# Minibinder mutants against a TfoX C-terminal domain-containing protein

The target was a bacterial TfoX C-terminal domain-containing protein, possibly just one domain of it. Its binding site spanned helices and adjoining loops, with a mix of nonpolar, polar and charged residues.

Target sequence: MKLTEMRNIGKEMANKLHSIGITTPEELQLAGSKEAFLRLRLTHENVCLVHLYALHGAIENLDYNQLPEKTKQELKSFSDQLK

Starting minibinder, 94 residues: ENTLEGESEEAFRRRRARDRREMEKYKAEFEARVREASRRAAGASAGGRAALKRDIERQHDDLEDSFAKTYPDDDLVFDVMSDAYSALLAFKRQ

Here is the predicted structure of the unmutated complex.
Amino acid sequence: MKLTEMRNIGKEMANKLHSIGITTPEELQLAGSKEAFLRLRLTHENVCLVHLYALHGAIENLDYNQLPEKTKQELKSFSDQLK
Amino acid sequence: ENTLEGESEEAFRRRRARDRREMEKYKAEFEARVREASRRAAGASAGGRAALKRDIERQHDDLEDSFAKTYPDDDLVFDVMSDAYSALLAFKRQ
Repeated sequence: MKLTEMRNIGKEMANKLHSIGITTPEELQLAGSKEAFLRLRLTHENVCLVHLYALHGAIENLDYNQLPEKTKQELKSFSDQLK
Repeated sequence: ENTLEGESEEAFRRRRARDRREMEKYKAEFEARVREASRRAAGASAGGRAALKRDIERQHDDLEDSFAKTYPDDDLVFDVMSDAYSALLAFKRQ
């Protein structure tokens, strides 16, 4: 299965993930959304909270805009700590 | 790829183009607010600059939430929000 077959993951997101050595859904699942987000931010300047939502949803098979509110708040707190 | 149920390919392209135009309009309005904040920051105290940064960060968060709720095309939302975020970053480094 290719990264682009995951929910929320289009060609541009897959290219970003490739740049940090994540090339398969299994590799993304193993890294987890927070770790992948951290690594993406080190390489790509304009990676922001919506990308973290997208990564989390891809791993959990949820649309990035349908995440439970508690989940979104937890991810936002993580992202805010990195500022 | 983000077609709605029953949507023809032509209807999909029209909706996507319309949605892009709307998002670009709201992005431009946000970018104008960033430019105004940059002008005000030039003459502000350290506390004033911090408050301006927090306000622009909040506005970016609000725009993101609005787009996610309104527009079905993930990659389009991500693309427009990345551009908006670049403007925020430039302001914060100022």

All structures and effects on binding were computational calls, based on how a structure prediction model judged the interface, and none was measured.

The binder initially laid its second and third helices across the target's Glu45 to Val50 stretch and nearby Tyr64. Each mutant was made from, and compared with, the incumbent, meaning the best binder so far.

## Isoleucine at 60, asparagine at 68

Isoleucine in place of His60, with asparagine in place of Ala68, made binding far less likely, by the model. His60 had rested on target Cys48, while Ala68 had touched target Tyr64 and made a backbone hydrogen bond to Asn65. No reliable pose emerged, and neither mutation could be blamed alone.

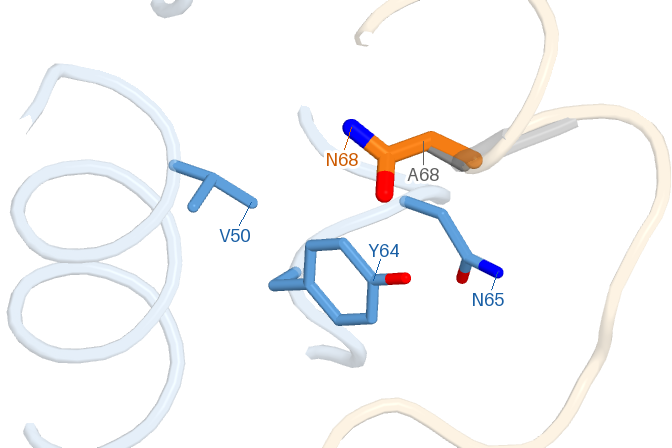
Asparagine (orange) in place of Ala68 (gray), overlaid on the earlier pose, with target Val50, Tyr64 and Asn65 (blue). Here and below, any dashes link polar atoms that lie close in one sampled model; the text goes by what most predictions agree on, which may be fewer bonds.

## Alanine at 78

With alanine in place of Phe78, the model judged the design less likely to bind. The ring had covered target Val50, Ala54 and Tyr64, whereas alanine reached Val50 and His51. Some contacts formed elsewhere, but binder Ala68 and Leu89 lost theirs, suggesting a cost beyond the missing ring.

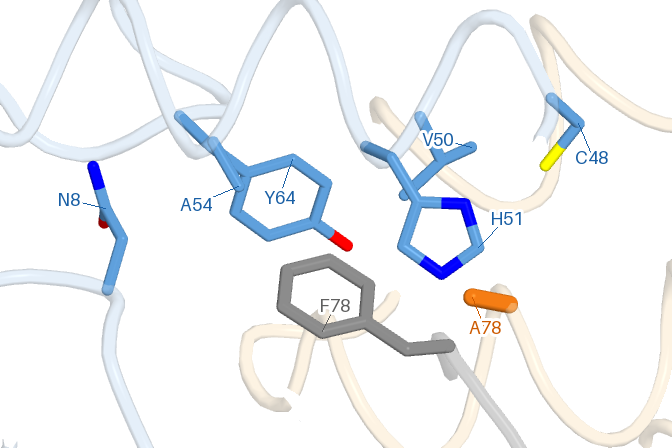
Alanine in place of Phe78, near target Val50, His51, Ala54 and Tyr64.

## Aspartate at 81

Aspartate in place of Met81 sharply lowered the predicted chance of binding. Methionine had only grazed target Cys48 and Val50, yet the mutant could not be placed confidently. A charge beside those nonpolar residues was probably costly to bury.

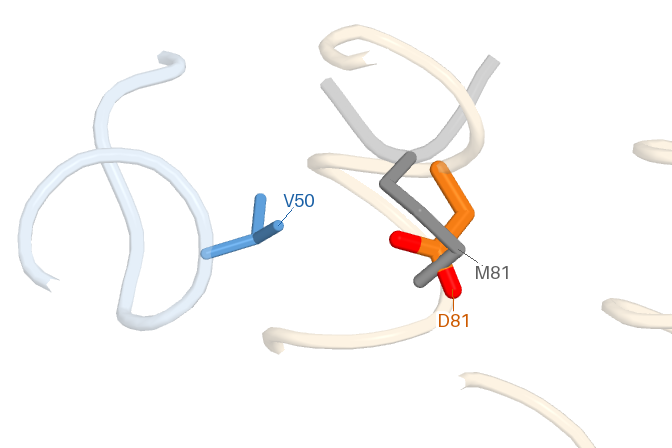
Aspartate in place of Met81, with target Val50.

## Phenylalanine at 89

The model found binding far less likely with phenylalanine in place of Leu89. Leucine had lain against target Glu45. The larger, rigid ring may not have fitted, though there was no dependable pose to confirm it.

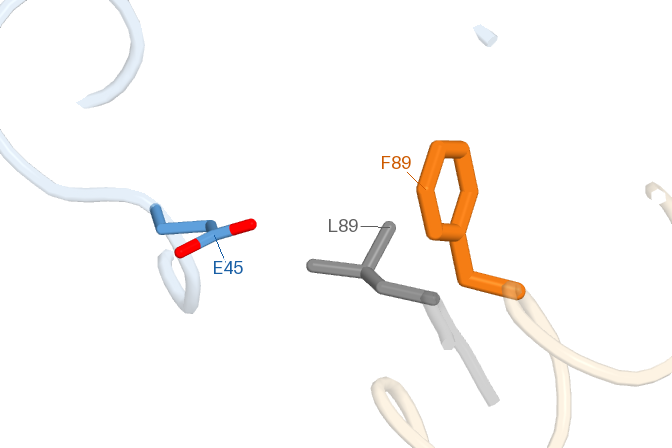
Phenylalanine in place of Leu89, with target Glu45.

## Alanine at 89

Alanine in place of Leu89 left the design less likely to bind, by the model. Contact with target Glu45 lapsed and the pose shifted, separating binder Asp61 from target Lys76 and binder Ala68 from target Tyr64 and Asn65. Leucine's reach apparently helped hold the helices in position.

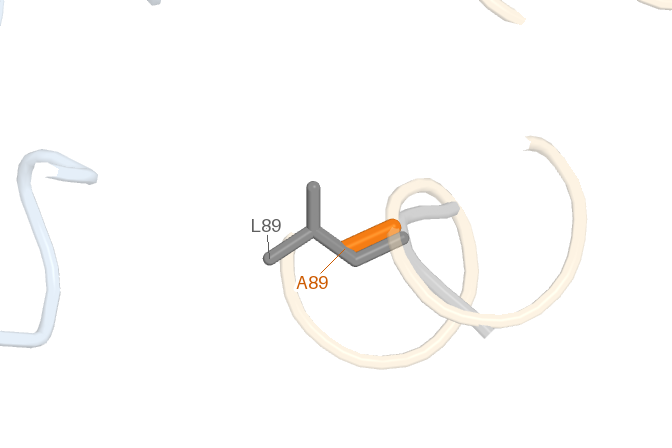
Alanine in place of Leu89, the old binder overlaid on the new pose, with no target residue close enough to draw.

## Glycine at 86, histidine at 89

Glycine in place of Ser86 and histidine in place of Leu89 were together predicted to make binding much less likely. Serine had brushed target Asn46, next to leucine's partner Glu45, and the mutant's placement was uncertain. Glycine can loosen a helix and histidine is more polar than leucine, so either could have contributed.

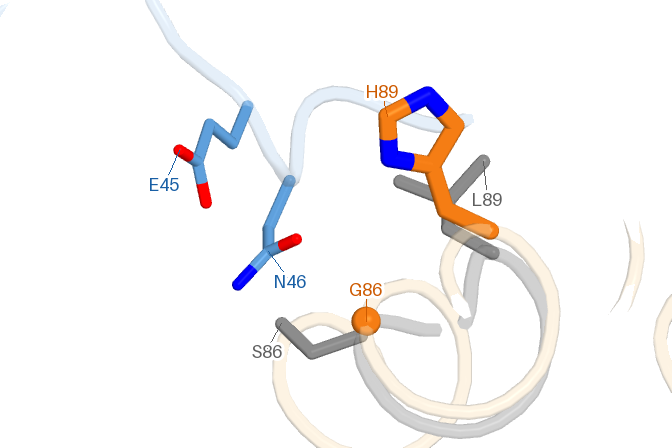
Glycine in place of Ser86 and histidine in place of Leu89, with target Glu45 and Asn46.

## Leucine at 77

Modelled binding became far less likely with leucine in place of Val77. Valine had made only glancing contact with target Tyr64, and the mutant had no trustworthy pose. The contacts did not explain so large an effect.

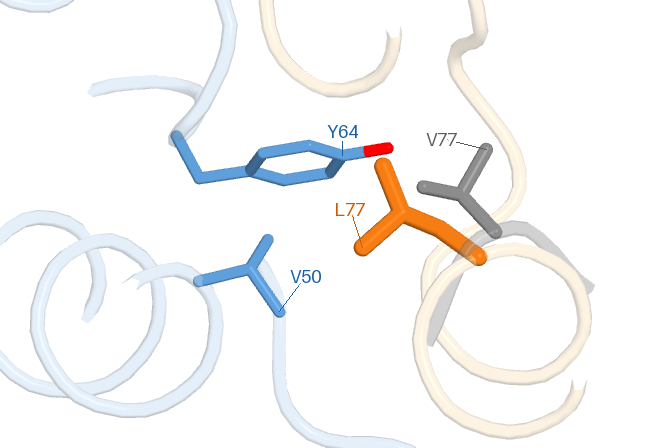
Leucine in place of Val77, with target Val50 and Tyr64.

## Glutamate at 61

Glutamate in place of Asp61 left the design about as likely to bind, by the model. The salt bridge to target Lys76 survived, although the longer acid approached the like charge of target Asp80. The starting design remained the incumbent.

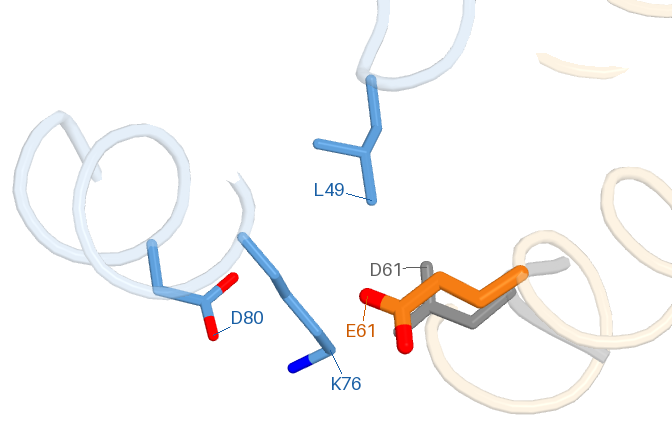
Glutamate in place of Asp61, with target Leu49, Lys76 and Asp80.

## Tyrosine at 61, tryptophan at 81

The mutant with tyrosine in place of Asp61 and tryptophan in place of Met81 was computed to be far less likely to bind. It gave up the acid that paired with target Lys76 and added bulk near target Cys48 and Val50. The model found no convincing pose, and the two effects could not be separated.

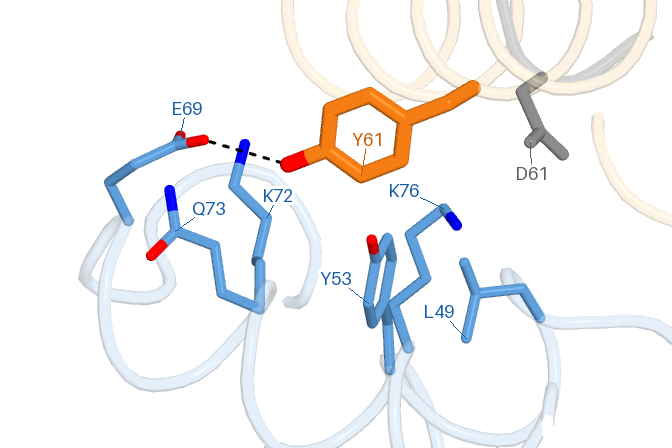
Tyrosine in place of Asp61, with target residues including Leu49, Tyr53 and Lys76.

## Isoleucine at 68

Isoleucine in place of Ala68 made the design more likely to bind, by the model. Alanine had packed only against target Tyr64, while isoleucine reached Val50, Tyr53, Tyr64 and Asn65, probably filling a largely nonpolar hollow. Binder Asp61 also gained a salt bridge to target Lys83. This mutant became the incumbent.

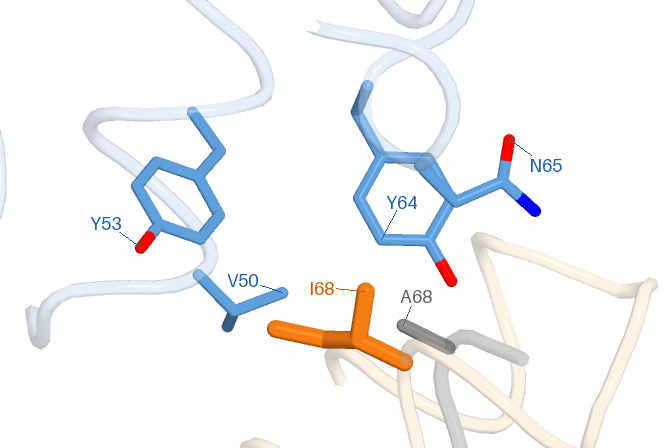
Isoleucine in place of Ala68, with target Val50, Tyr53, Tyr64 and Asn65.

## Isoleucine at 64

The predicted likelihood of binding fell with isoleucine in place of Glu64. Glutamate had lain against target Leu49 and Val50 and hydrogen-bonded to the Val50 backbone. Isoleucine, whose side chain cannot make that bond, touched only Val50, and the binder adopted a different pose.

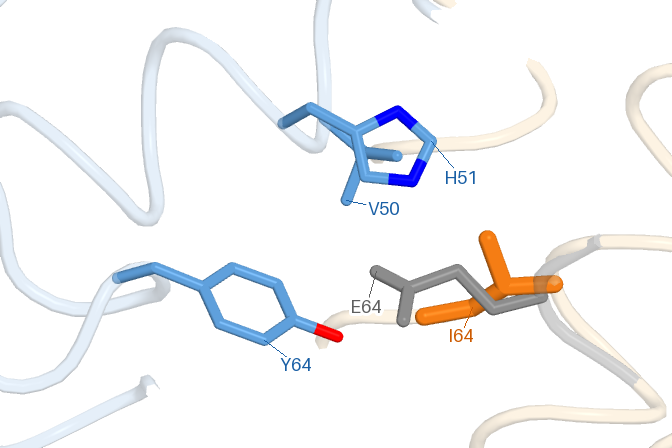
Isoleucine in place of Glu64, the old binder overlaid on the new pose, with target Val50, His51 and Tyr64.

## Leucine at 64, lysine at 93

By the model, leucine in place of Glu64 plus lysine in place of Arg93 made binding far less likely. Leucine touched target Val50 without the backbone bond, and lysine, though still positive, did not keep arginine's salt bridge to target Glu45. The pose shifted, and binder Asp61, Ile68 and Ser82 lost contacts too.

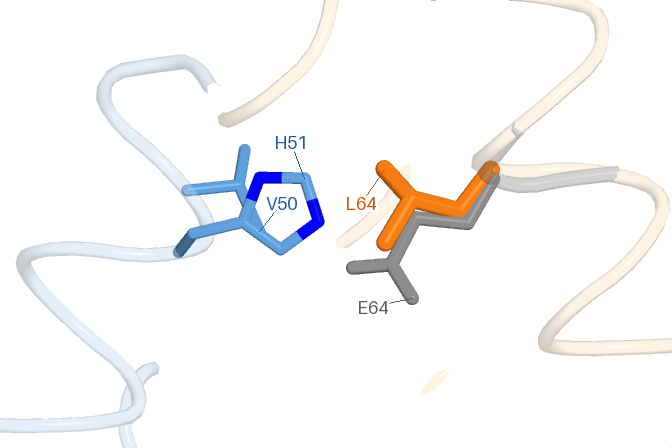
Leucine in place of Glu64, the old binder overlaid on the new pose, with target Val50 and His51.

## Glutamine at 71, alanine at 74

With glutamine in place of Tyr71 and alanine in place of Asp74, the model judged binding more likely. Tyrosine had skimmed target Tyr64 and Asn65, whereas Gln71 made backbone hydrogen bonds with both. Ala74 kept aspartate's contact with target Tyr64 without placing a charge against the ring.

Binder Glu64 gained a bond to the target Leu49 backbone, and binder Val77 settled on target Val50. Binder Phe78 traded target Tyr64 for Met13, while binder Ser82 lost a hydrogen bond to target His51. Neither mutation was tested alone, and both passed into the new incumbent.

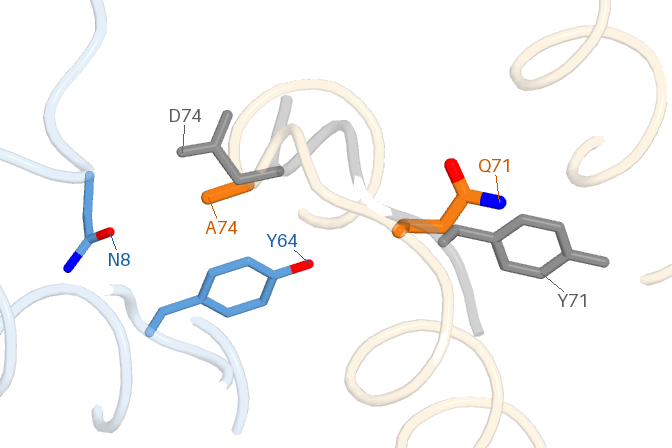
Glutamine in place of Tyr71 and alanine in place of Asp74, with target Asn8 and Tyr64.

## Glutamine at 85

Glutamine in place of Tyr85 reduced the modelled chance of binding. Tyrosine had hydrogen-bonded to target Arg41 and covered Asn46 and Cys48, of which glutamine kept only Asn46. New contacts elsewhere apparently did not make up for the ring and its hydroxyl.

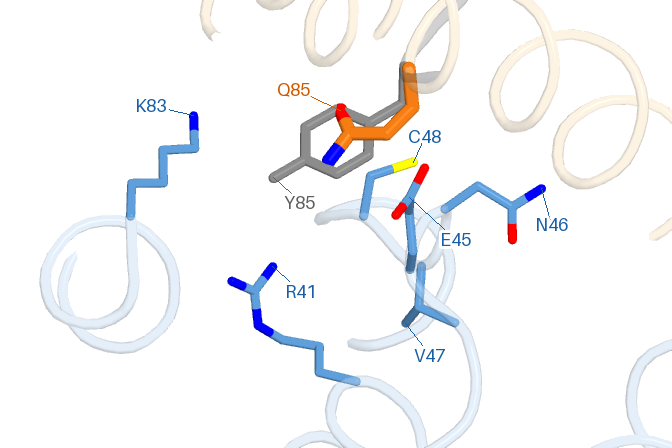
Glutamine in place of Tyr85, with target residues including Arg41, Asn46 and Cys48.

## Tyrosine at 64

A binder with tyrosine in place of Glu64 was far less likely to bind, by the model. Glutamate had bonded to the backbone of both target Leu49 and Val50, which a bulky phenol probably could not reproduce. No reliable pose was found.

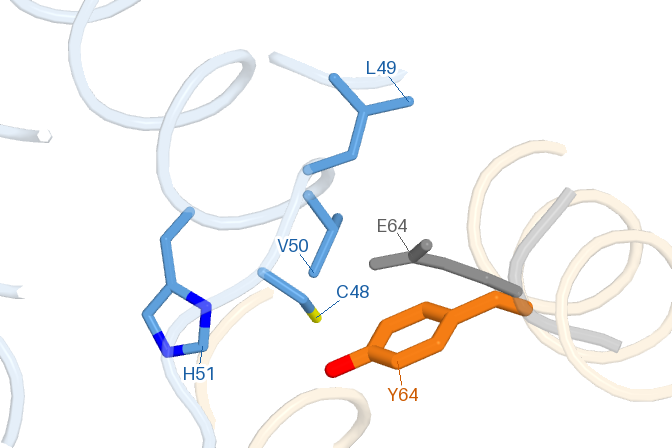
Tyrosine in place of Glu64, with target Cys48, Leu49, Val50 and His51.

## Histidine at 75

The model rated binding less likely with histidine in place of Asp75. Faint contact with target Gly10 and Lys11 gave way to faint contact with Glu12. An acid may better suit the start of this target helix, but such light contacts left the cause unclear.

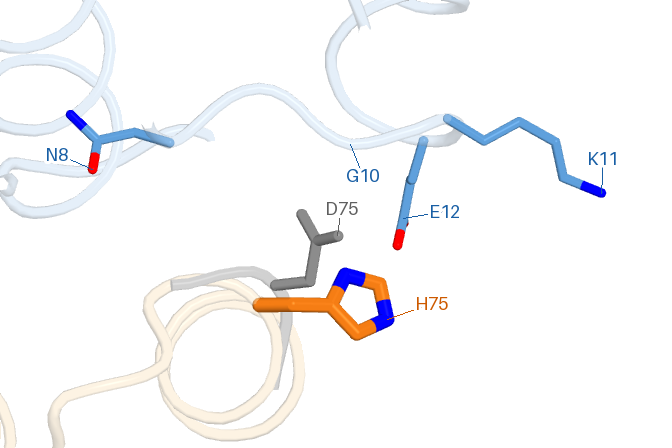
Histidine in place of Asp75, with target Asn8, Gly10, Lys11 and Glu12.

## Aspartate at 64, leucine at 93

Aspartate in place of Glu64, combined with leucine in place of Arg93, greatly lowered the predicted likelihood of binding. The shorter acid held the target Val50 backbone but no longer reached Leu49, and leucine gave up the salt bridge to target Glu45. Either loss, or both, could have been responsible.

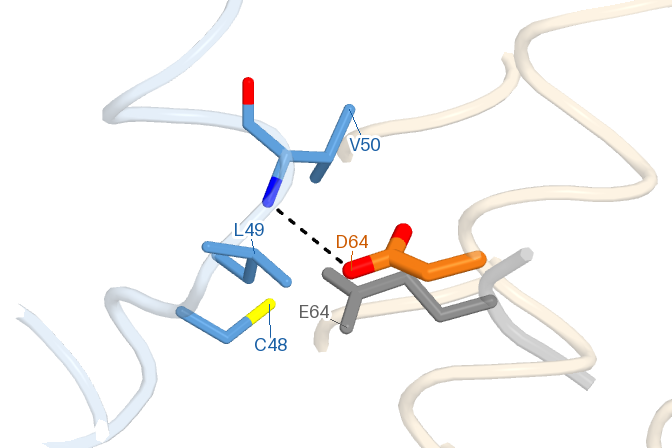
Aspartate in place of Glu64, with target Cys48, Leu49 and Val50.

## Leucine at 61

Leucine in place of Asp61 made binding less likely in the model. Salt bridges to target Lys76 and Lys83 gave way to marginal contact with Leu49 and Lys76, and binder Gln71 lost its bond to target Asn65. Attraction to the lysines had seemingly outweighed repulsion from target Asp80.

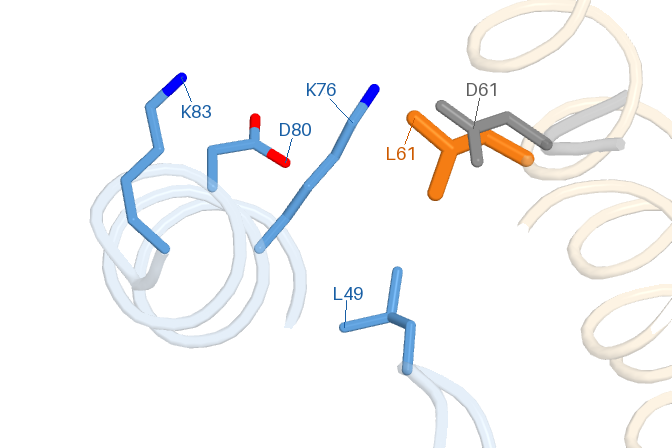
Leucine in place of Asp61, with target Leu49, Lys76, Asp80 and Lys83.

## Alanine at 78, alongside Ile68, Gln71 and Ala74

On this incumbent, alanine in place of Phe78 made the design far more likely to bind, by the model, and was kept. Phenylalanine had contacted target Met13, Val50, His51 and Ala54, while alanine touched only His51. Meanwhile, binder Glu1 gained backbone-to-backbone hydrogen bonds with target Thr4 and Met6 and rested against Glu5.

The same mutation had hurt the starting design. Perhaps the intervening mutations made the ring dispensable, and removing it let the binder's N terminus reach the target, though the contacts did not establish that link.

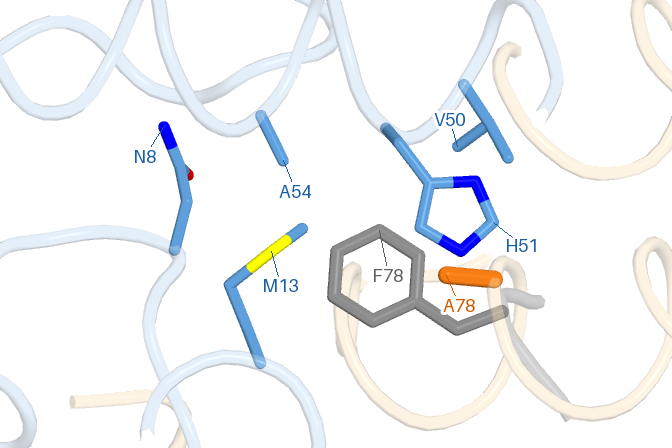
Alanine in place of Phe78, with target Asn8, Met13, Val50, His51 and Ala54.

## The final design

The best design overall carried isoleucine in place of Ala68, glutamine in place of Tyr71, and alanine in place of both Asp74 and Phe78. Its interface was confidently predicted, and the model judged it far more likely to bind than the start.

Final sequence: ENTLEGESEEAFRRRRARDRREMEKYKAEFEARVREASRRAAGASAGGRAALKRDIERQHDDLEDSFIKTQPDADLVADVMSDAYSALLAFKRQ

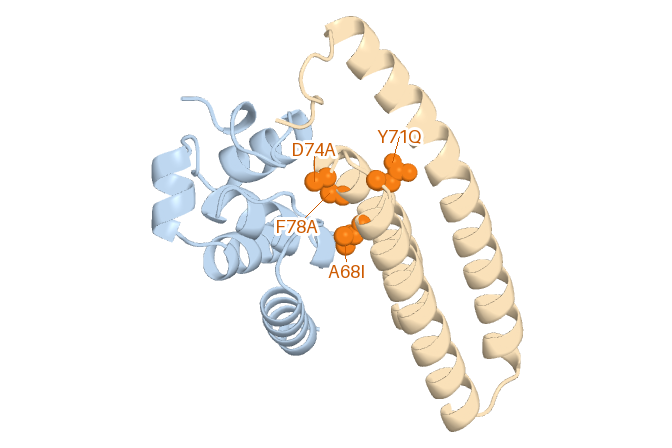
The final complex, with the target pale blue, the binder pale orange and the mutated side chains as orange spheres.

## What this target wanted from a binder

On the binder's second helix, the predictions favored a branched nonpolar residue at 68 against target Val50, Tyr53 and Tyr64, glutamate at 64 to bond with the target Leu49 and Val50 backbone, and an acid at 61 facing the target's lysines. Glutamine at 71 and alanine at 74 were favored as a pair beside target Tyr64.

Along the third helix, they favored aspartate at 75, which in the final design bonded to the backbone of target Gly10, Glu12 and Met13, tyrosine at 85 over target Asn46 and Cys48, and a medium-sized leucine at 89 against target Glu45. Binder Arg93 paired with that same glutamate, though it was never mutated alone. Alanine at 78 was favored only in the design already carrying Ile68, Gln71 and Ala74, where it came with new backbone contacts from the binder's N terminus.

The predictions argued against nonpolar or aromatic residues at binder position 64, loss of the acid at 61, leucine at 77, aspartate at 81, and either a ring or a very small side chain at 89.